# Mutations at the interface between a nanobody and a DUF5611 protein

The target, a DUF5611 domain-containing protein from Methanomicrobiales, had this sequence, which may represent a single domain: MQEYPIKRGLTKDLETRAVSELKNCFGVAPEKTGKGYRIAFGALKRLDVIIGAGGKTVTIDTESDLSATDVVIIDTNKRFRKFLDAVTGFSTKERVKRAKSAAEG

The starting binder was a nanobody of 119 residues: QVQLVESGGGLVQAGGSLRLSCAASGSDIYDQSVGWYRQAPGKQRELVAAIFVFGSTNYADSVKGRFTISRDNAKNTVYLQMNSLKPGDTAVYYCNLRDYSSTTPKDYWGQGTQVTVSS

A model of the two together, with the target as the first chain:
Amino acid sequence: MQEYPIKRGLTKDLETRAVSELKNCFGVAPEKTGKGYRIAFGALKRLDVIIGAGGKTVTIDTESDLSATDVVIIDTNKRFRKFLDAVTGFSTKERVKRAKSAAEG
Amino acid sequence: QVQLVESGGGLVQAGGSLRLSCAASGSDIYDQSVGWYRQAPGKQRELVAAIFVFGSTNYADSVKGRFTISRDNAKNTVYLQMNSLKPGDTAVYYCNLRDYSSTTPKDYWGQGTQVTVSS
């Protein structure tokens, strides 16, 4: 389970954007859960997307398909990273940099 | 070039604890699969614990509840906290990074660190 900050200016419509980007990136309609939204796709048996208070964060919780082939994992990872980029407003590179900076202070 | 350096192994009595570290360079661990494998003499290398590319963790049944994998993104380091150690945990422990950023995944391995659990 990992929490991702949302870029300032993108917090207002986080929930709507998360739902639309799950459809856009994975091609599946999310199921609404008590805590957020859920899909299954490719190497992800479960991807839960939980909307944080005030739209300031999104929490991702996953269960991986351990039997998935490398081809499926690579495709799923590309879609997953595209989803995170679109929802958070930060690229994968920016998220890594921000995570390292946050841990240092 | 990717390098993985393990540390923290040693000799410990049964019931004891050790913390293994794997310092990575040449690649970020944040968005990759990282994990610990072990190999005892005469046995195949086996998965101990992993953090998958999507963030979920997996543990071998034999270590569930006793071992914990974690990572420190600031130090680019993966840890394995090993509690309630048993003689059957004696092995060389290897750090692995599996890079899914290209069309063909690549495995990188450390040189290994010896863990010996005496009865």
């Amino acid at each position: 389970m990992q929490e991702y900050p949302i870029k300032r200016g993108l917090t207002k419509d986080l929930e709507t954007r998360a739902v639309s980007e799950l459809k856009n990136c994975f091609g599946v309609a999310p199921e609404k859960t008590g805590k957020g939204y859920r899909i299954a796709f490719g190497a992800l048996k479960r991807l839960d997307v939980i909307i944080g208070a005030g739209g300031k964060t999104v929490t991702i919780d996953t269960e991986s398909d351990l039997s998935a082939t490398d081809v499926v994992i690579i495709d799923t990872n590309k879609r997953f990273r595209k989803f995170l980029d679109a929802v958070t407003g930060f690229s994968t590179k920016e998220r890594v940099k921000r995570a390292k900076s946050a841990a240092e202070g | 070039q990717v390098q993985l350096v393990e540390s923290g192994g040693g000799l410990v009595q049964a019931g004891g604890s050790l913390r293994l570290s794997c310092a990575a360079s040449g690649s970020d661990i944040y968005d990759q699969s990282v994990g610990w494998y072990r190999q005892a003499p005469g046995k195949q290398r086996e998965l101990v614990a992993a953090i998958f590319v999507f963030g979920s963790t997996n543990y071998a049944d034999s270590v569930k509840g006793r071992f914990t994998i974690s990572r420190d993104n600031a130090k680019n380091t993966v840890y394995l906290q090993m509690n309630s150690l048993k003689p059957g945990d004696t092995a060389v422990y290897y750090c692995n990074l599996r890079d899914y950023s290209s069309t063909t995944p690549k495995d990188y391995w450390g040189q290994g660190t010896q863990v010996t659990v005496s009865s």

On the target, the site combined helical surfaces (Asp70 to Arg81 and Thr92 to Ala103) with strand residues including Gln2, Tyr4, Leu44 and Thr62 to Ser64. The binder's CDR1 loop lay near Val96 and Lys100, CDR2 between the strands and the helix bearing Phe80, and CDR3 near Asp70 and Ile74. Residues are numbered sequentially along each chain, not by an antibody scheme.

All structures and binding outcomes described here were computed rather than measured. Each step mutated the running best and was compared with it.

## CDR2 and the tip of CDR3

The first step was Phe54Ser/Thr103Arg. Phe54 of CDR2 sat in a pocket formed by target Ala43, Leu44, Thr62, Thr76, Asn77 and Phe80, whereas Thr103 of CDR3 only grazed target Ile74. The variant was predicted to lose affinity and was discarded. Ser54 hydrogen-bonded to Thr62 but packed against only Thr62 and Phe80, and Arg103 stayed peripheral. Although framework Arg71 gained a hydrogen bond to target Gln2, the emptied pocket probably mattered more; the two mutations were not separated.

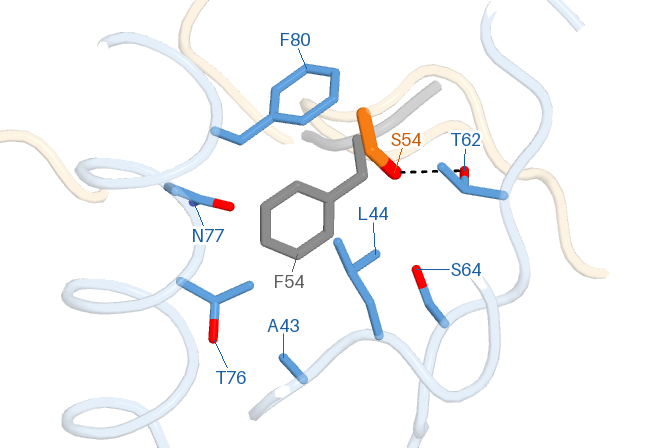
Phe54Ser beside target Leu44, Thr62, Asn77 and Phe80, with the old side chain gray, the new one orange and target residues blue. These views use one predicted model apiece and draw its polar contacts as dashes; the text goes by what most predictions agree on, which may be fewer bonds.

Ser56Leu removed a CDR2 serine that hydrogen-bonded to target Ser64 and, through its backbone, to Thr62. Its effect was to lower predicted affinity sharply, and the starting design was kept. The variant could not be placed reliably on the target. A bulky side chain unable to form hydrogen bonds was presumably ill suited to this polar strand.

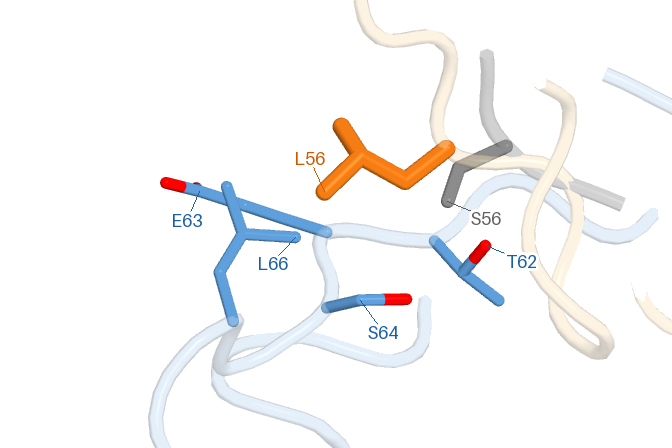
Ser56Leu with target Thr62, Glu63, Ser64 and Leu66.

In Phe52Leu/Ser102Gly, the CDR2 phenylalanine had rested on target Ser64 and Leu66, and the CDR3 serine had brushed target Ile74. Modelled binding of this mutant was enhanced, and it became the running best. Leu52 and Gly102 made only faint contact with the same partners, and binder Pro105 lost its packing on Ile74. The contacts did not explain the gain, which could not be assigned to either mutation.

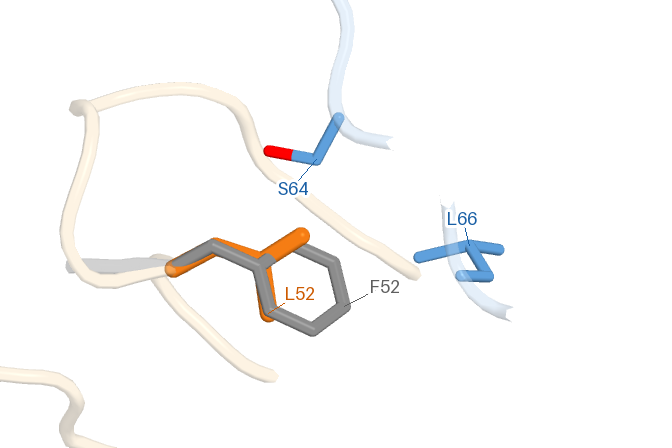
Phe52Leu with target Ser64 and Leu66.

Thr103Val exchanged a hydroxyl for a methyl group on a residue at the fringe of target Ile74. It was expected to leave binding essentially as it was, and was not retained. Valine remained just as peripheral, suggesting that neither side chain contributed much.

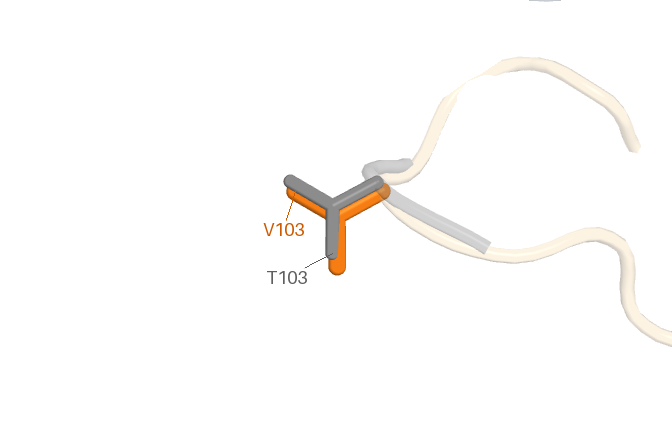
Thr103Val, with no target residue near enough to be drawn.

## CDR1 and the strand face of CDR2

Asp31Trp altered a CDR1 residue in light contact with target Arg81 and Thr92. The binder ended up with far worse predicted binding, so Asp31 stayed. Tryptophan packed against target Tyr4, Phe80, Arg81, Leu84 and Thr92, yet this broader contact did not pay. The large ring may have crowded the site, and it removed a negative charge near Arg81.

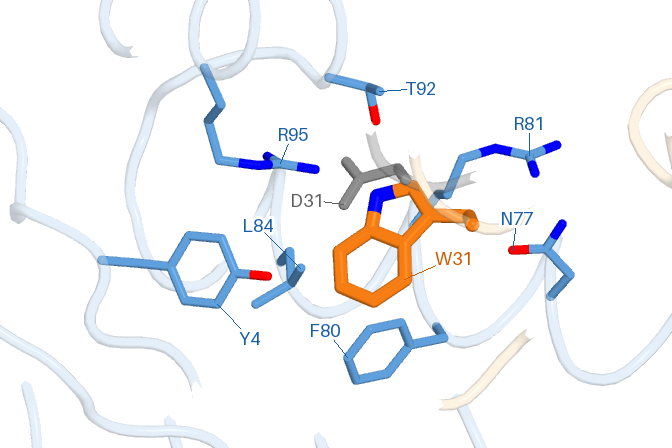
Asp31Trp among target Tyr4, Phe80, Arg81, Leu84 and Thr92.

Leu52Ile changed the branching of a side chain that skimmed target Ser64 and Leu66. With it, the binder was predicted to hold the target less firmly, and leucine was kept. Ile52 packed on Leu66, but binder Phe54 lost its packing against target Thr62. Branching next to the backbone may have shifted CDR2 at the expense of the pocket.

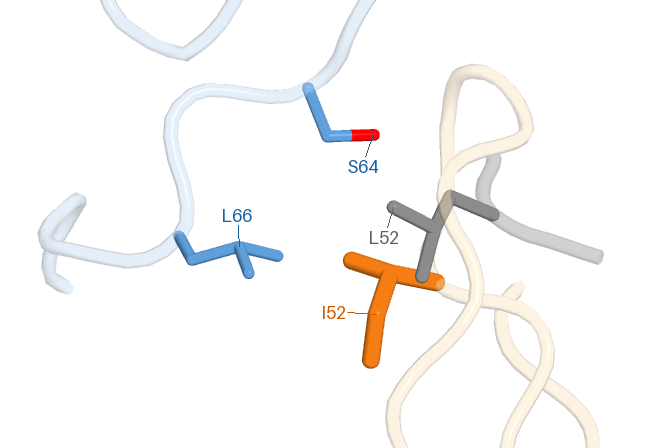
Leu52Ile with target Ser64 and Leu66.

Ser56Leu was then made in the background carrying Leu52 and Gly102, where the serine hydrogen-bonded to target Ser64. The variant was predicted to lose much of its affinity and was dropped. Again no dependable binding arrangement emerged, which suggested that the trouble lay with leucine against this strand in either background.

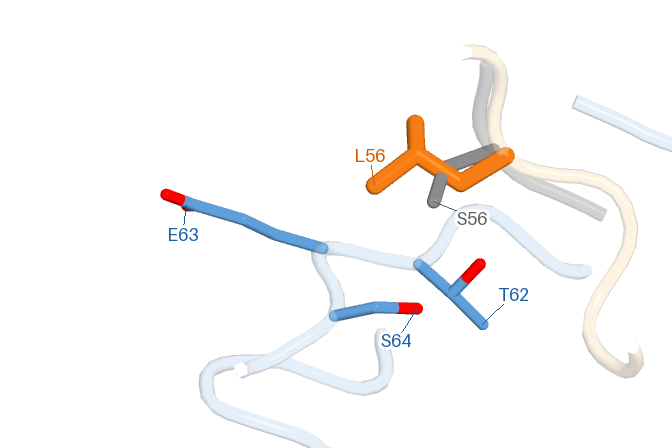
Ser56Leu beside target Thr62, Glu63 and Ser64.

## Contacts with the helices and the pocket

Tyr100Asp/Pro105Arg introduced charges into CDR3, where Tyr100 lay on target Ile73 and Ile74, and Pro105 on target Asp70. Together they lowered predicted affinity greatly, and neither was carried forward. Asp100 hydrogen-bonded to target Asn77 and formed a salt bridge with Arg81, while Arg105 paired with Asp70. However, position 100 no longer covered the isoleucines. CDR2 also rearranged: despite some new contacts, Phe54 lost its hold on target Ala43 and its backbone bond to Thr62, and Ser56 traded Ser64 for Thr62. Exposed salt bridges were probably poor compensation for lost hydrophobic packing.

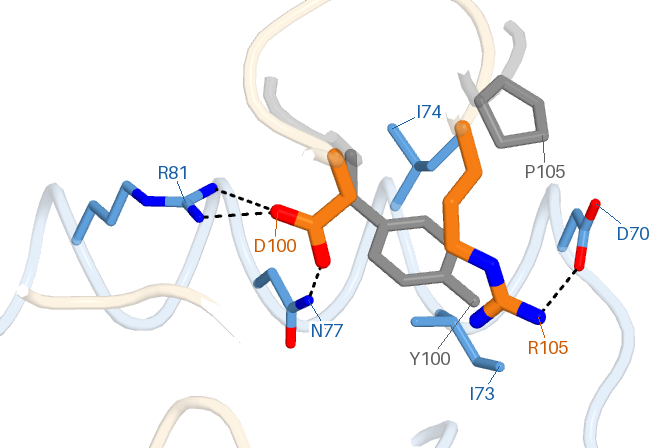
Tyr100Asp/Pro105Arg with target Asp70, Ile73, Ile74, Asn77 and Arg81.

Tyr30Trp enlarged a CDR1 ring that rested on target Val96. Computed binding of the mutant was diminished, and Tyr30 was retained. Trp30 reached target Ala99 as well, and CDR2 gained contacts with Ser64, Leu66 and Ile73, but binder Phe54 and Asn58 lost their packing on Thr62 and Leu66, respectively. The larger ring may have tilted the binder, disturbing Phe54 much as Leu52Ile had.

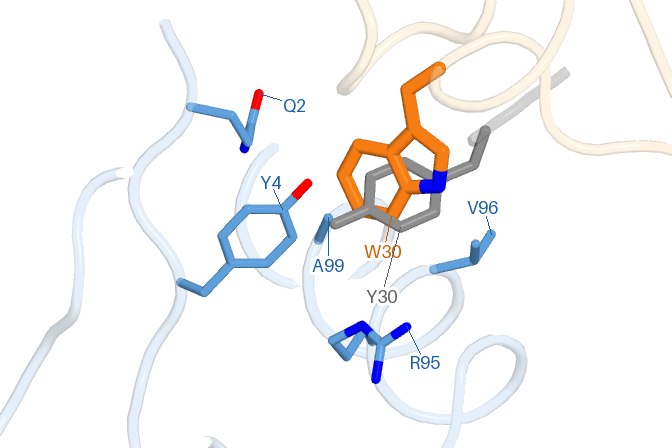
Tyr30Trp with target Tyr4, Arg95, Val96 and Ala99.

Phe54Tyr/Arg98Gln changed both the pocket residue and a CDR3 arginine that formed a salt bridge with target Asp70. The pair was expected to weaken binding severely and was rejected. No trustworthy model of the complex resulted. Burying a hydroxyl in the pocket, losing the charge pair, or both could have been responsible.

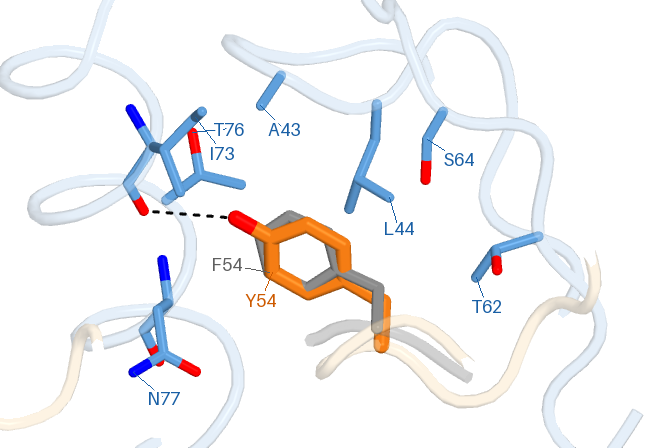
Phe54Tyr with target Ala43, Leu44, Thr62, Ile73, Thr76 and Asn77.

## The rim and the polar strand

Ile29Val/Thr103Glu combined a CDR1 residue lacking any persistent target contact with the threonine bordering target Ile74. The binder ended up binding better in the prediction, and this variant became the running best. Val29 still made no lasting contact and Glu103 only grazed Ile74, while binder Tyr30 gained packing on target Ala99. Valine may have let CDR1 settle differently, and glutamate placed a negative charge near target Lys78, but this step could not distinguish the two effects.

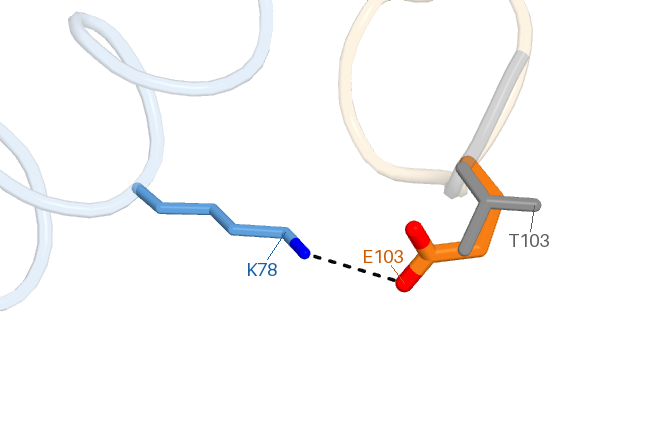
Thr103Glu with target Lys78.

Ser56Asp replaced the serine hydrogen-bonded to target Ser64. With this mutation, the binder held the target more firmly in the model, giving a new running best. Asp56 packed along target Thr62, Glu63 and Ser64, hydrogen-bonding to Thr62 and to both the side chain and backbone of Ser64. Aspartate is close to leucine in size, so their opposite effects pointed to hydrogen bonding as the requirement here.

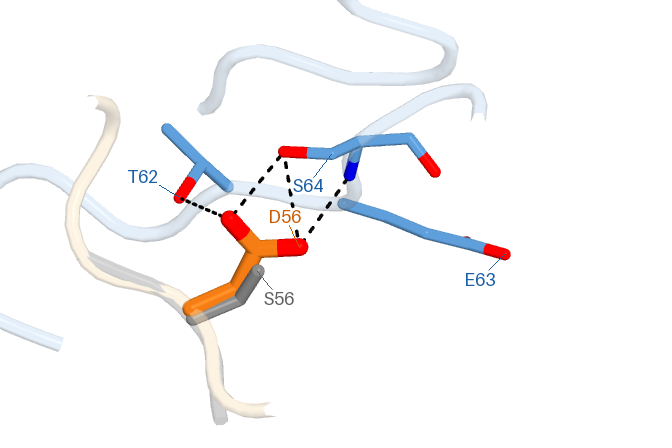
Ser56Asp with target Thr62, Glu63 and Ser64.

Asp56Leu/Arg98Trp put hydrophobic residues in place of that network and of the salt bridge to target Asp70. The variant was predicted to suffer a large loss of affinity and was set aside. Its position on the target could not be established. Leu56 alone had twice behaved this way, so little could be inferred about Trp98.

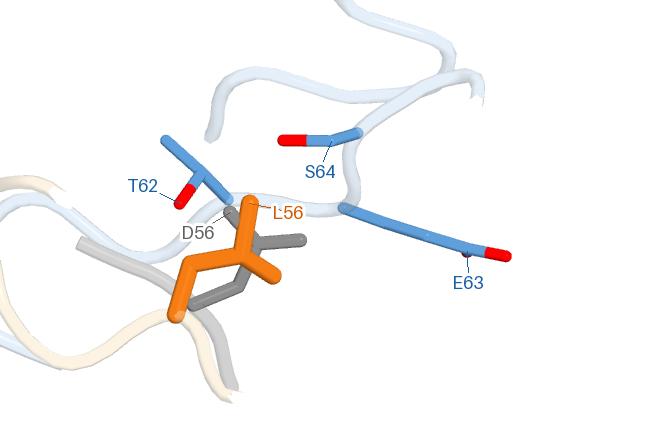
Asp56Leu, with the variant superposed on the earlier design's pose, beside target Thr62, Glu63 and Ser64.

Glu103Ser removed a glutamate that, in the running best, formed a salt bridge with target Lys78. It left predicted affinity about unchanged, and Glu103 stayed. Serine merely brushed target Ile74, and framework Ala74 of the binder lost contact with target Ala103. The salt bridge therefore seemed dispensable, casting doubt on it as the source of the gain from Ile29Val/Thr103Glu.

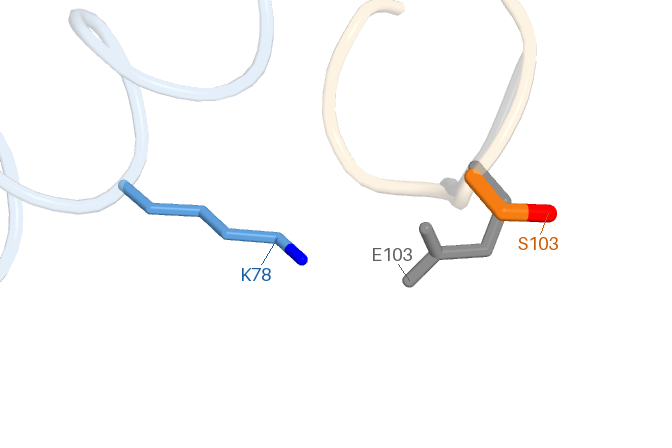
Glu103Ser with target Lys78.

## Side chains facing the pocket and helices

In Phe54Leu/Gly55Lys, the phenylalanine had filled the pocket, by now also touching target Ile73, and the glycine had lain loosely against target Met1 and Thr62. Predicted binding of the mutant was roughly preserved, and the running best stood. Leu54 kept the backbone bond to Thr62 and most of the packing, though not that on Thr62 or Ile73, while Lys55 lay on target Phe80. Nearby, binder Val53 gained contact with Asn77, and the CDR1 contacts shifted. The pocket apparently accepted an aliphatic occupant, although Lys55 may have offset some loss.

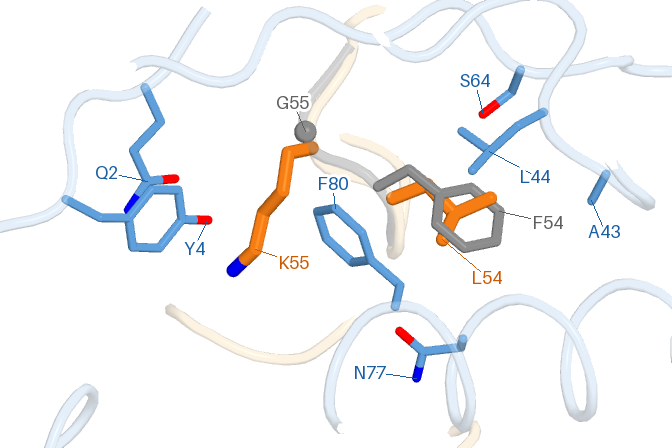
Phe54Leu/Gly55Lys with target Tyr4, Ala43, Leu44, Asn77 and Phe80.

Tyr100Met/Thr104Trp altered the tyrosine covering target Ile73 and Ile74 and a threonine at the margin of Ile74. The pair was expected to leave binding much as it was, and was not adopted. Met100 covered both isoleucines and added a backbone hydrogen bond to target Asn77, while Trp104 remained marginal. Binder Val53 gained packing on Asn77, and Asp56 lost its backbone bond to Thr62. Hydrophobic cover at position 100 thus appeared to matter more than an aromatic ring.

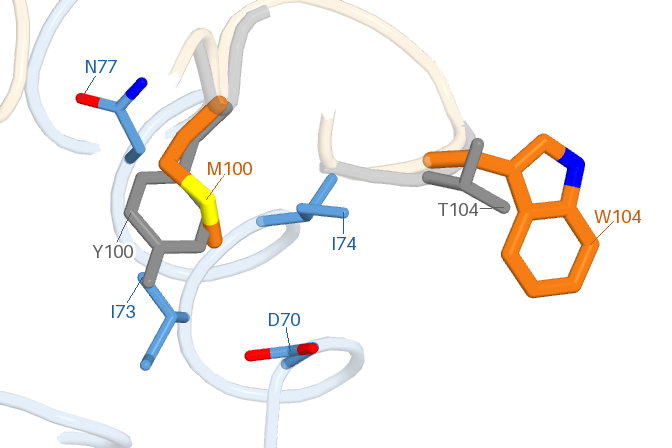
Tyr100Met/Thr104Trp with target Asp70, Ile73, Ile74 and Asn77.

Asp28Gln neutralized a CDR1 residue that packed on target Val96 and formed a salt bridge with target Lys100. The binder ended up with about the same predicted binding, and Asp28 was kept. Gln28 maintained the packing and hydrogen-bonded to the lysine, so a neutral polar partner seemed sufficient.

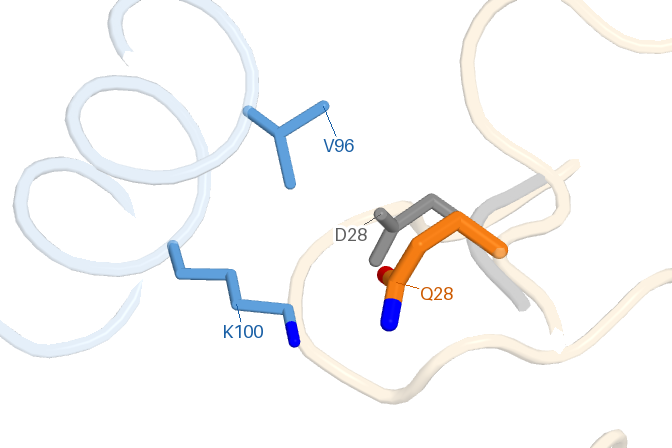
Asp28Gln with target Val96 and Lys100.

## The resulting design and the preferences of the target

The best design overall carried Ile29Val, Phe52Leu, Ser56Asp, Ser102Gly and Thr103Glu. It was predicted to bind far better than the start, with a confidently modelled interface, and had this sequence: QVQLVESGGGLVQAGGSLRLSCAASGSDVYDQSVGWYRQAPGKQRELVAAILVFGDTNYADSVKGRFTISRDNAKNTVYLQMNSLKPGDTAVYYCNLRDYSGETPKDYWGQGTQVTVSS

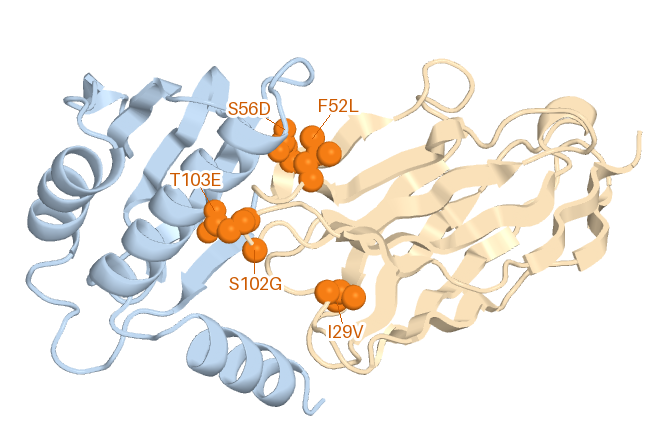
The whole final complex, with the target pale blue, the binder pale orange and side chains that differ from the start shown as orange spheres.

The predictions favored a binder anchored by CDR2. Position 54 called for a sizeable hydrophobic side chain in the pocket around target Leu44 and Phe80: phenylalanine, or leucine when accompanied by Lys55. Position 56 called for a short hydrogen-bonding side chain against target Thr62 to Ser64, and aspartate there was the only improvement traced to a single mutation. Leucine was preferred to isoleucine at position 52.

On the helices, the predictions favored tyrosine or methionine at binder position 100 over target Ile73 and Ile74, Tyr30 on target Val96, and Asp31, which in the final design paired with target Arg81. Binder Arg98 opposite target Asp70 seemed worth keeping, although it was never mutated alone. Positions 28 and 103 tolerated loss of their charges.

The predictions disfavored leucine at position 56, tryptophan at positions 30 and 31 and, less certainly because they were tested in pairs, serine or tyrosine at 54 and aspartate at 100. Extra contacts generally did not help when they came at the cost of the fit of Phe54 in its pocket.